# Antibody Fv substitutions against a fabid tetratricopeptide repeat protein

The binder covers a mostly helical surface of a tetratricopeptide repeat protein from fabids, where leucine and phenylalanine side chains lie among charged and polar ones.

Target sequence: MLFQVDLLLGKAYSDWGHINDAVSVYDRLISSHPDDFRGYLAKGIILKENGKVGDAERMFIQARFFAPENAKALVDRFARQ

Starting Fv: VH: QVQLVQSGAEVKKPGSSVKVSCKASGGTISESAVSWVRQAPGQGLEWMGWIIPILEVENYAQKFQGRVIITADESSNTAYMELNSLKSEDTAVYYCAKGLDDNWYILIFFGDIALHIWGQGTMVTVSS VL: DIVLTQTPLSLPVSLGDQASISCRSSQSLLDSNGNTYLHWYLQKPGQSPKLLIYKVSNRASGVPDRFSGSGSGTDFTLKISRVEAEDLGVYFCSQTLQFFPITFGAGTKLELK

A model of the two together, with the target as the first chain:
């Protein structure tokens, strides 16, 4: 599964308000790229925007763990705000 | 088309600081990554760091960590680079530059942060 | 940091020659999103750098088709099919692999023999 396709599809579902479908796409992205922080970050952002604060926090923890050093500040920005 | 216009040349003494401005027109910098790159006379290009203004997230090259502060003022559409504790080896032309992506989501997940647009450069001379 | 090694550092040419510049990366520049983040810039004397090629082979707006880029993984090439006087200057490769510090090659000076 192409990484870029799932990121675009997840964003499209999110923009349409189809949050469960967006989460499913990001879960597929995470499953296919489990070391890439971007899947966890994207899922965390959409979960937080939809009031799922605890689930979002778990995703941001995973995103931070896999993020390269120069990306950790980006993850932290979304985790705190 | 977006244009980046930088502040004028500066002459500084060792130990002082310099703050270079980079004003954008023809588009906003709020959701862009604005980079600063320097070039000492006769030398290559050296990336210093970037900022994504709307996110208030900065990234610095390790060499400059602790000496450089990159900021932005979204209301004036201007990015700034401040370099502290100047030394003679900091004598260089300082450039701001950015890519074409102007949406932070696209930028951080898909973006090409190649430097499509460059300011004219600001000569900073550090001499005693 | 990702090291980019350019060869040659100086490339003397006659107008009309084909020119070829190599850039080698210390690690793959292919991202899991399918993009390869290798770019080429030209800096003419007294000017800001100008982007020529981004993501290996895409010409930036206004760049003539005599410029072409190729390569994959760690090995990349910029070619100029017929050098013109306006092409003289220093060529830099650069990488922007996501969330690594941006780095540049040392440059290749394209100059008249």
């Amino acid at each position: 599964m192409l990484f870029q396709v799932d990121l675009l599809l997840g964003k499209a579902y999110s923009d349409w308000g189809h949050i469960n479908d967006a989460v499913s796409v990001y879960d597929r992205l995470i499953s296919s790229h489990p070391d890439d922080f971007r899947g966890y970050l994207a899922k965390g952002i959409i979960l937080k925007e939809n009031g799922k604060v605890g689930d979002a926090e778990r995703m941001f923890i995973q995103a931070r763990f896999f993020a390269p050093e120069n990306a950790k500040a980006l993850v932290d920005r979304f985790a705190r705000q | 088309q977006v244009q980046l216009v930088q502040s004028g040349a500066e002459v500084k003494k060792p130990g002082s600081s310099v703050k270079v401005s980079c004003k954008a027109s023809g588009g906003t910098i709020s959701e862009s990554a604005v980079s600063w790159v320097r070039q000492a006379p006769g030398q290559g290009l050296e990336w210093m760091g970037w900022i994504i203004p709307i996110l208030e997230v900065e990234n610095y090259a390790q060499k400059f960590q602790g000496r450089v502060i990159i900021t932005a003022d979204e209301s004036s559409n201007t990015a700034y680079m401040e370099l502290n504790s100047l030394k003679s080896e900091d004598t260089a032309v300082y450039y701001c530059a950015k890519g074409l992506d102007d949406n932070w989501y696209i930028l951080i997940f898909f973006g090409d942060i190649a430097l499509h647009i460059w300011g004219q450069g600001t000569m900073v001379t550090v001499s005693s | 940091d990702i090291v980019l090694t350019q060869t040659p550092l100086s490339l003397p040419v006659s107008l009309g020659d084909q020119a070829s510049i190599s850039c080698r990366s210390s690690q793959s520049l292919l991202d899991s999103n399918g993009n390869t983040y290798l770019h080429w810039y030209l800096q003419k004397p007294g000017q800001s750098p100008k982007l020529l090629i981004y993501k290996v082979s895409n010409r930036a707006s206004g760049v003539p088709d005599r410029f072409s880029g190729s390569g994959s993984g760690t090995d990349f090439t910029l070619k100029i099919s017929r050098v013109e006087a306006e092409d003289l200057g220093v060529y830099f490769c650069s990488q922007t692999l996501q969330f690594f510090p941006i780095t540049f090659g040392a440059g290749t000076k394209l100059e008249l023999k």

All structures and binding outcomes here are computed, and none has been measured. H: and L: mark the binder's heavy and light chains, and unprefixed residues belong to the target. Numbering is sequential along each chain and follows no antibody scheme. Each design is built on and compared with the reference, the best design so far.

## H:F109L

In CDR-H3, H:Phe109 rests against Leu7, Arg38, Leu41 and Ala42. Predicted binding with leucine worsens sharply. It adds a backbone hydrogen bond to Arg38 but loses Leu41 and Ala42, probably because it is too small to fill the site.

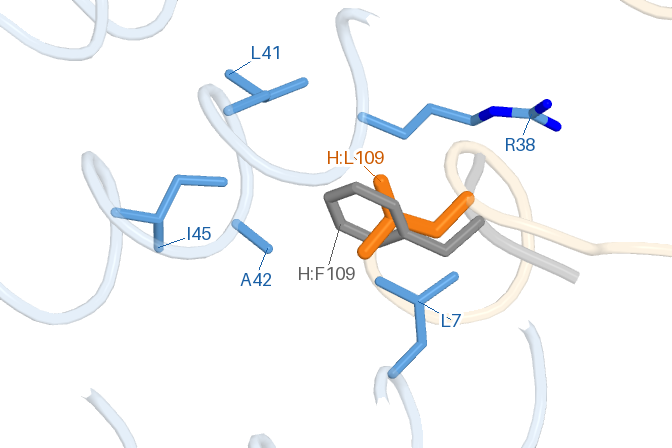
H:F109L beside Leu7, Arg38, Leu41 and Ala42, with the old side chain gray, the new one orange and target residues blue. Here and below, any dashes link polar atoms that lie close in one sampled model; only those that persist from model to model count as bonds in the text.

## H:W104V + H:I108F

In the same loop, H:Trp104 touches Ile45 and Phe78, and H:Ile108 touches Leu74 and Phe78. In this variant, the modelled bond with the target is weaker than in the reference. H:Phe108 additionally reaches Phe37 and Leu41, but H:Val104 only grazes Phe78. Losing the broad indole may outweigh that gain, though the two effects cannot be separated.

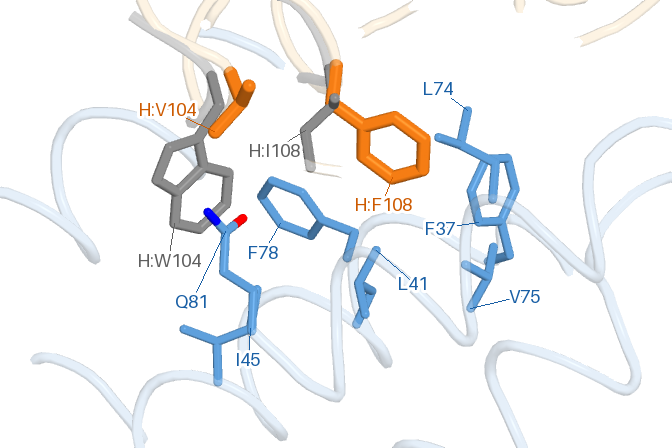
H:W104V + H:I108F with Phe37, Leu41, Ile45, Leu74 and Phe78.

## L:F99T

L:Phe99 in CDR-L3 lies against Phe37, Ala71 and Leu74. In silico, the variant's affinity declines relative to the reference. Threonine makes no lasting contact, and L:Gln98 loses its hydrogen bond to Arg38. This hydrophobic patch appears to need a larger, nonpolar partner.

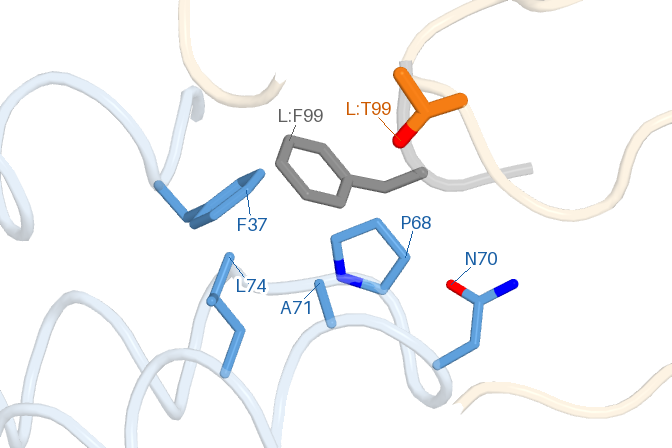
L:F99T with Phe37, Ala71 and Leu74.

## L:N35R

L:Asn35 in CDR-L1 just brushes Gln4. Predicted binding with arginine holds, and the substitution is not kept. Arginine is equally peripheral, which may explain the tolerance, although H:Phe109 gains a backbone hydrogen bond to Arg38.

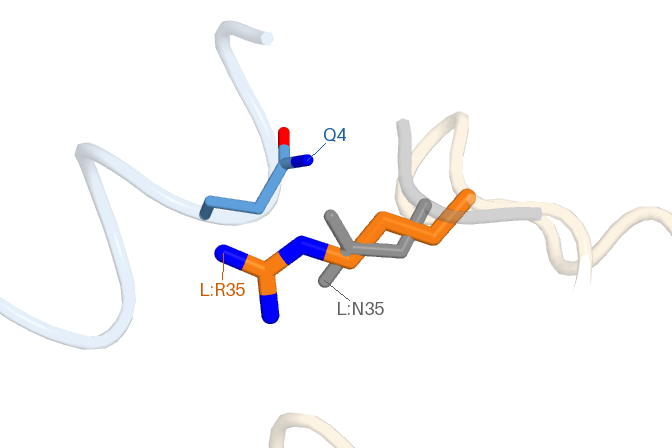
L:N35R near Gln4.

## H:I108M + L:D31W + L:N33T

H:Ile108 contacts Leu74 and Phe78, while in CDR-L1, L:Asp31 forms a salt bridge with Arg38 and L:Asn33 touches Phe3. The computed association is far weaker than in the reference. The binder cannot be placed reliably, so its contacts are unknown. Replacing a charge partner with bulky tryptophan is one possible cause.

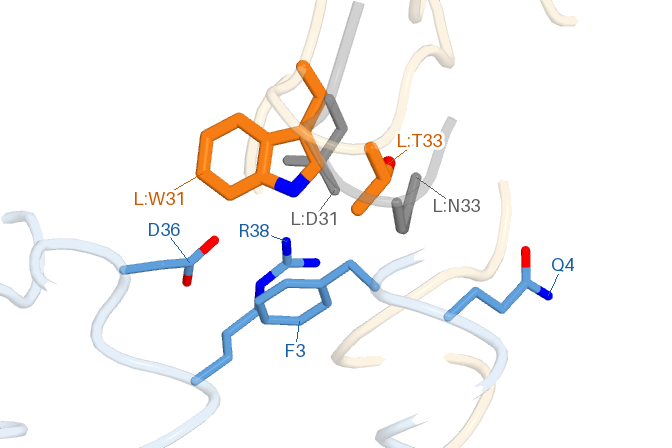
L:D31W + L:N33T with Phe3, Gln4, Asp36 and Arg38.

## L:D31T + L:S32T + L:F99D

L:Asp31 pairs with Arg38, L:Ser32 hydrogen-bonds to Asp36 and Arg38, and L:Phe99 covers the Phe37 patch. Predicted affinity falls far below the reference, and no dependable binding geometry emerges. A carboxylate is costly to bury against hydrophobic residues, but the CDR-L1 substitutions may contribute too.

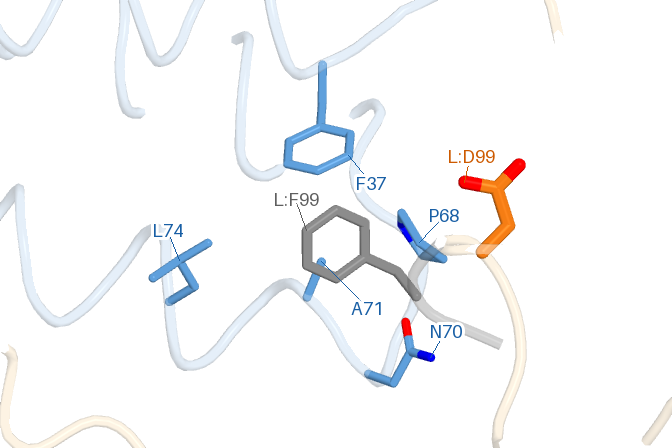
L:F99D with Phe37, Ala71 and Leu74.

## H:D101N + H:Y105F + L:N33T

In CDR-H3, H:Asp101 has no stable contact, while H:Tyr105 leans on Lys11 and hydrogen-bonds to Tyr26. L:Asn33 touches Phe3. Modelled binding improves, and this design becomes the reference.

H:Phe105 gives up the hydrogen bond but keeps Lys11 and adds Leu7. L:Thr33 meets Gln4, H:Asn101 stays off the target, and H:Phe109 gains Ile45. Better nonpolar packing is a plausible reason, though no single substitution can be credited.

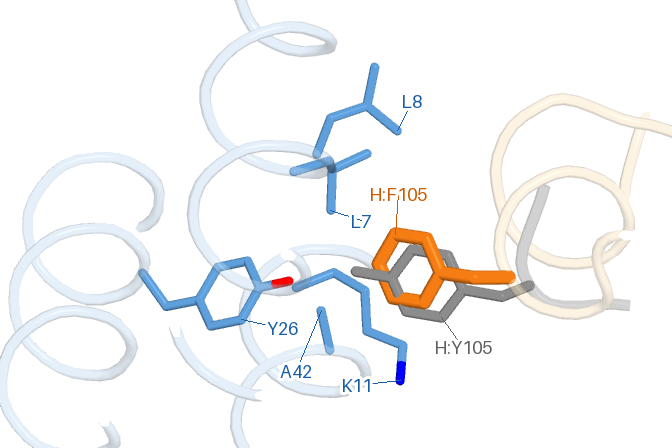
H:Y105F with Leu7, Lys11 and Tyr26.

## H:E31R

H:Glu31 in CDR-H1 makes no persistent target contact. The variant is predicted to bind more strongly than the reference and replaces it. Arginine makes no persistent contact either. Elsewhere, H:Phe105 gains Ala42 and Ile45 while its loop neighbours shed some packing. The contacts do not explain the gain, which could reflect the charge reversal acting at a distance.

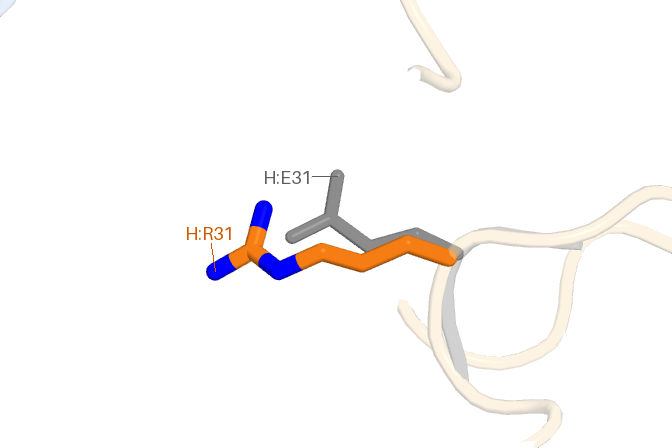
H:E31R, with no target residue close enough to draw.

## H:L55K + H:L107I

H:Leu55 in CDR-H2 touches Phe78 and makes a backbone hydrogen bond to Gln81, while H:Leu107 in CDR-H3 has no regular partner. Computed affinity improves over the reference, and both substitutions carry forward. H:Lys55 keeps the backbone bond and trades Phe78 for a salt bridge with Glu49. That pairing is a likely contributor, although H:Ile107, still off the target, could act indirectly.

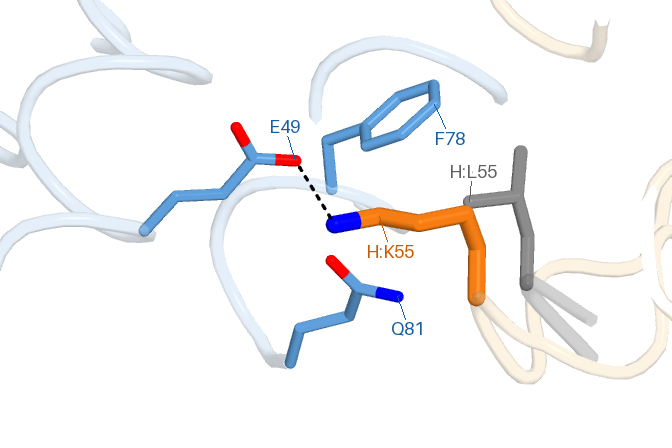
H:L55K with Glu49, Phe78 and Gln81.

## H:F110Y + L:F99M

H:Phe110 in CDR-H3 covers Gln4, Leu7 and Leu8. L:Phe99 now touches Phe37, Arg38, Ala71 and Leu74, with a backbone hydrogen bond to Asn70. Predicted binding with this pair worsens. Tyrosine loses Leu8, and methionine retains only Phe37. The hydroxyl may suit the leucines poorly, and a flexible chain may be a poor substitute for a flat ring.

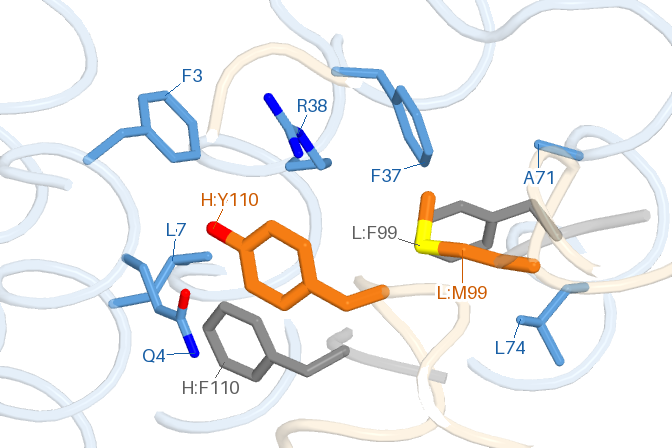
H:F110Y + L:F99M with Gln4, Leu7, Phe37 and Leu74.

## H:K55H + H:F109L + L:T33L

H:Lys55 bonds to Glu49 and Gln81, H:Phe109 fills the site around Leu41, and L:Thr33 touches Gln4. The modelled interaction is much weaker than in the reference. H:His55 exchanges its bonds for contact with Phe78, H:Leu109 misses Ala42 and Ile45, and L:Leu33 keeps Gln4. H:F109L is damaging alone, so it probably accounts for part of the drop.

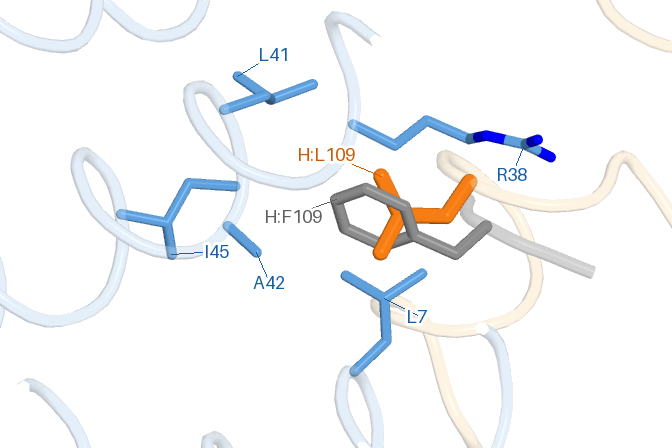
H:F109L with Leu7, Arg38, Leu41, Ala42 and Ile45.

## H:F105H

H:Phe105 sits against Lys11 and Ala42. In silico, affinity declines steeply from the reference. Histidine touches Leu7 and Lys11 and restores the Tyr26 hydrogen bond, but neighbouring CDR-H3 residues lose contacts with Phe78, Leu74 and Ile45. A nonpolar ring seems to matter more here than that bond.

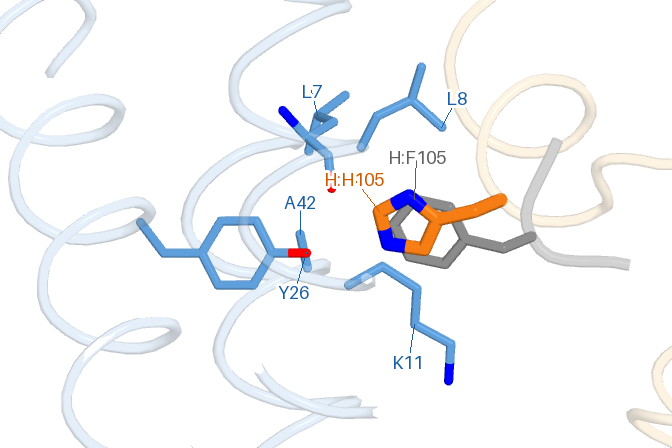
H:F105H with Leu7, Lys11, Tyr26 and Ala42.

## H:E56L + H:V57S + L:F100D

In CDR-H2, H:Glu56 makes a backbone hydrogen bond to Arg77, and H:Val57 contacts Arg77, Phe78 and Gln81. L:Phe100 in CDR-L3 rests on Asn70. Binding is expected to worsen. L:Asp100 hydrogen-bonds to Asn70, but H:Leu56 disengages, H:Ser57 only skims the surface, and H:Glu58 swaps its Arg77 salt bridge for a backbone bond. A looser hold on the target's C-terminal end may be responsible.

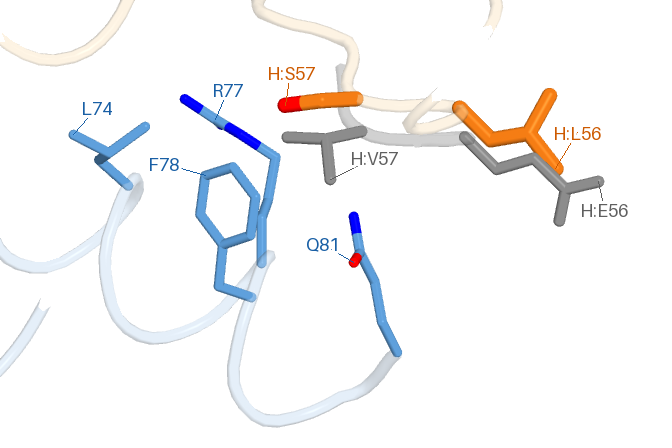
H:E56L + H:V57S with Arg77, Phe78 and Gln81.

## L:T33N + L:F99S

L:Thr33 touches Gln4, and L:Phe99 spans Phe37, Arg38, Ala71 and Leu74. This variant's predicted hold on the target is weaker than the reference's. L:Asn33 adds a hydrogen bond to Gln4, while serine keeps the backbone bond to Asn70 but leaves the patch for Pro68. As with threonine at L:99, the missing ring is the likely cost.

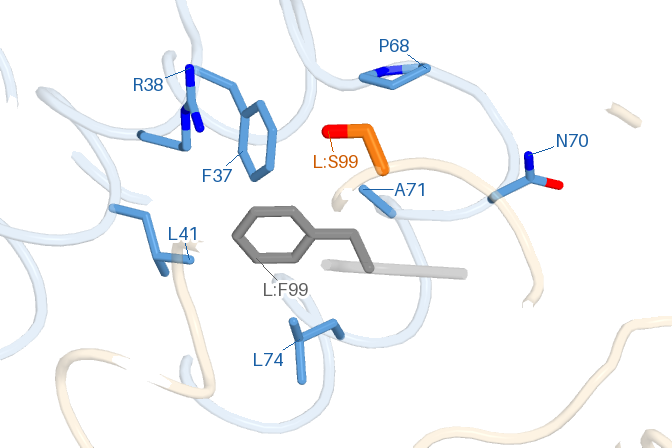
L:F99S with Phe37, Pro68, Asn70 and Leu74.

## H:G99P + H:I113F

Neither H:Gly99 nor H:Ile113, on the flanks of CDR-H3, consistently touches the target. Computed affinity improves over the reference, and both substitutions are kept. The new residues also stay off the target. H:Trp50 gains Leu74 and H:Phe105 gains Leu7, while H:Ile108 loses Leu74 and Phe78. A change in loop shape or stiffness is possible, but the contacts do not settle the cause.

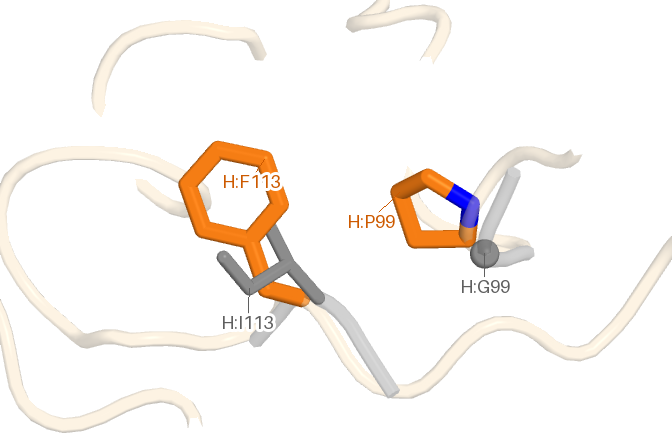
H:G99P + H:I113F, with no target residue near enough to show.

## The resulting design and what the target wants

The best design overall is H:E31R + H:L55K + H:G99P + H:D101N + H:Y105F + H:L107I + H:I113F + L:N33T. It is predicted to bind far better than the starting Fv, with a confidently modelled interface.

Final Fv: VH: QVQLVQSGAEVKKPGSSVKVSCKASGGTISRSAVSWVRQAPGQGLEWMGWIIPIKEVENYAQKFQGRVIITADESSNTAYMELNSLKSEDTAVYYCAKPLNDNWFIIIFFGDFALHIWGQGTMVTVSS VL: DIVLTQTPLSLPVSLGDQASISCRSSQSLLDSTGNTYLHWYLQKPGQSPKLLIYKVSNRASGVPDRFSGSGSGTDFTLKISRVEAEDLGVYFCSQTLQFFPITFGAGTKLELK

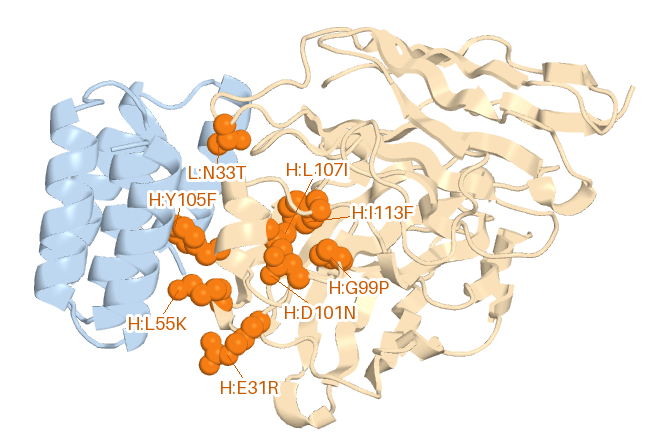
The final complex, with the target pale blue, the binder pale orange and side chains that differ from the start as orange spheres.

The predictions favor an aromatic core. Phenylalanine suits H:109 against Leu41, Ala42 and Ile45, H:105 against Leu7 and Lys11, and L:99 against Phe37, Ala71 and Leu74. Combined substitutions also support keeping H:Trp104 by Phe78 and H:Phe110 by Leu7 and Leu8.

At the rim, the favored design pairs H:Lys55 with Glu49 and H:Glu58 with Arg77, and sets nonpolar H:Val57 against Phe78. Positions outside the interface also count, with arginine preferred at H:31, and H:Pro99 together with H:Phe113. The predictions argue against smaller or more polar replacements for the core rings, even those that add a hydrogen bond.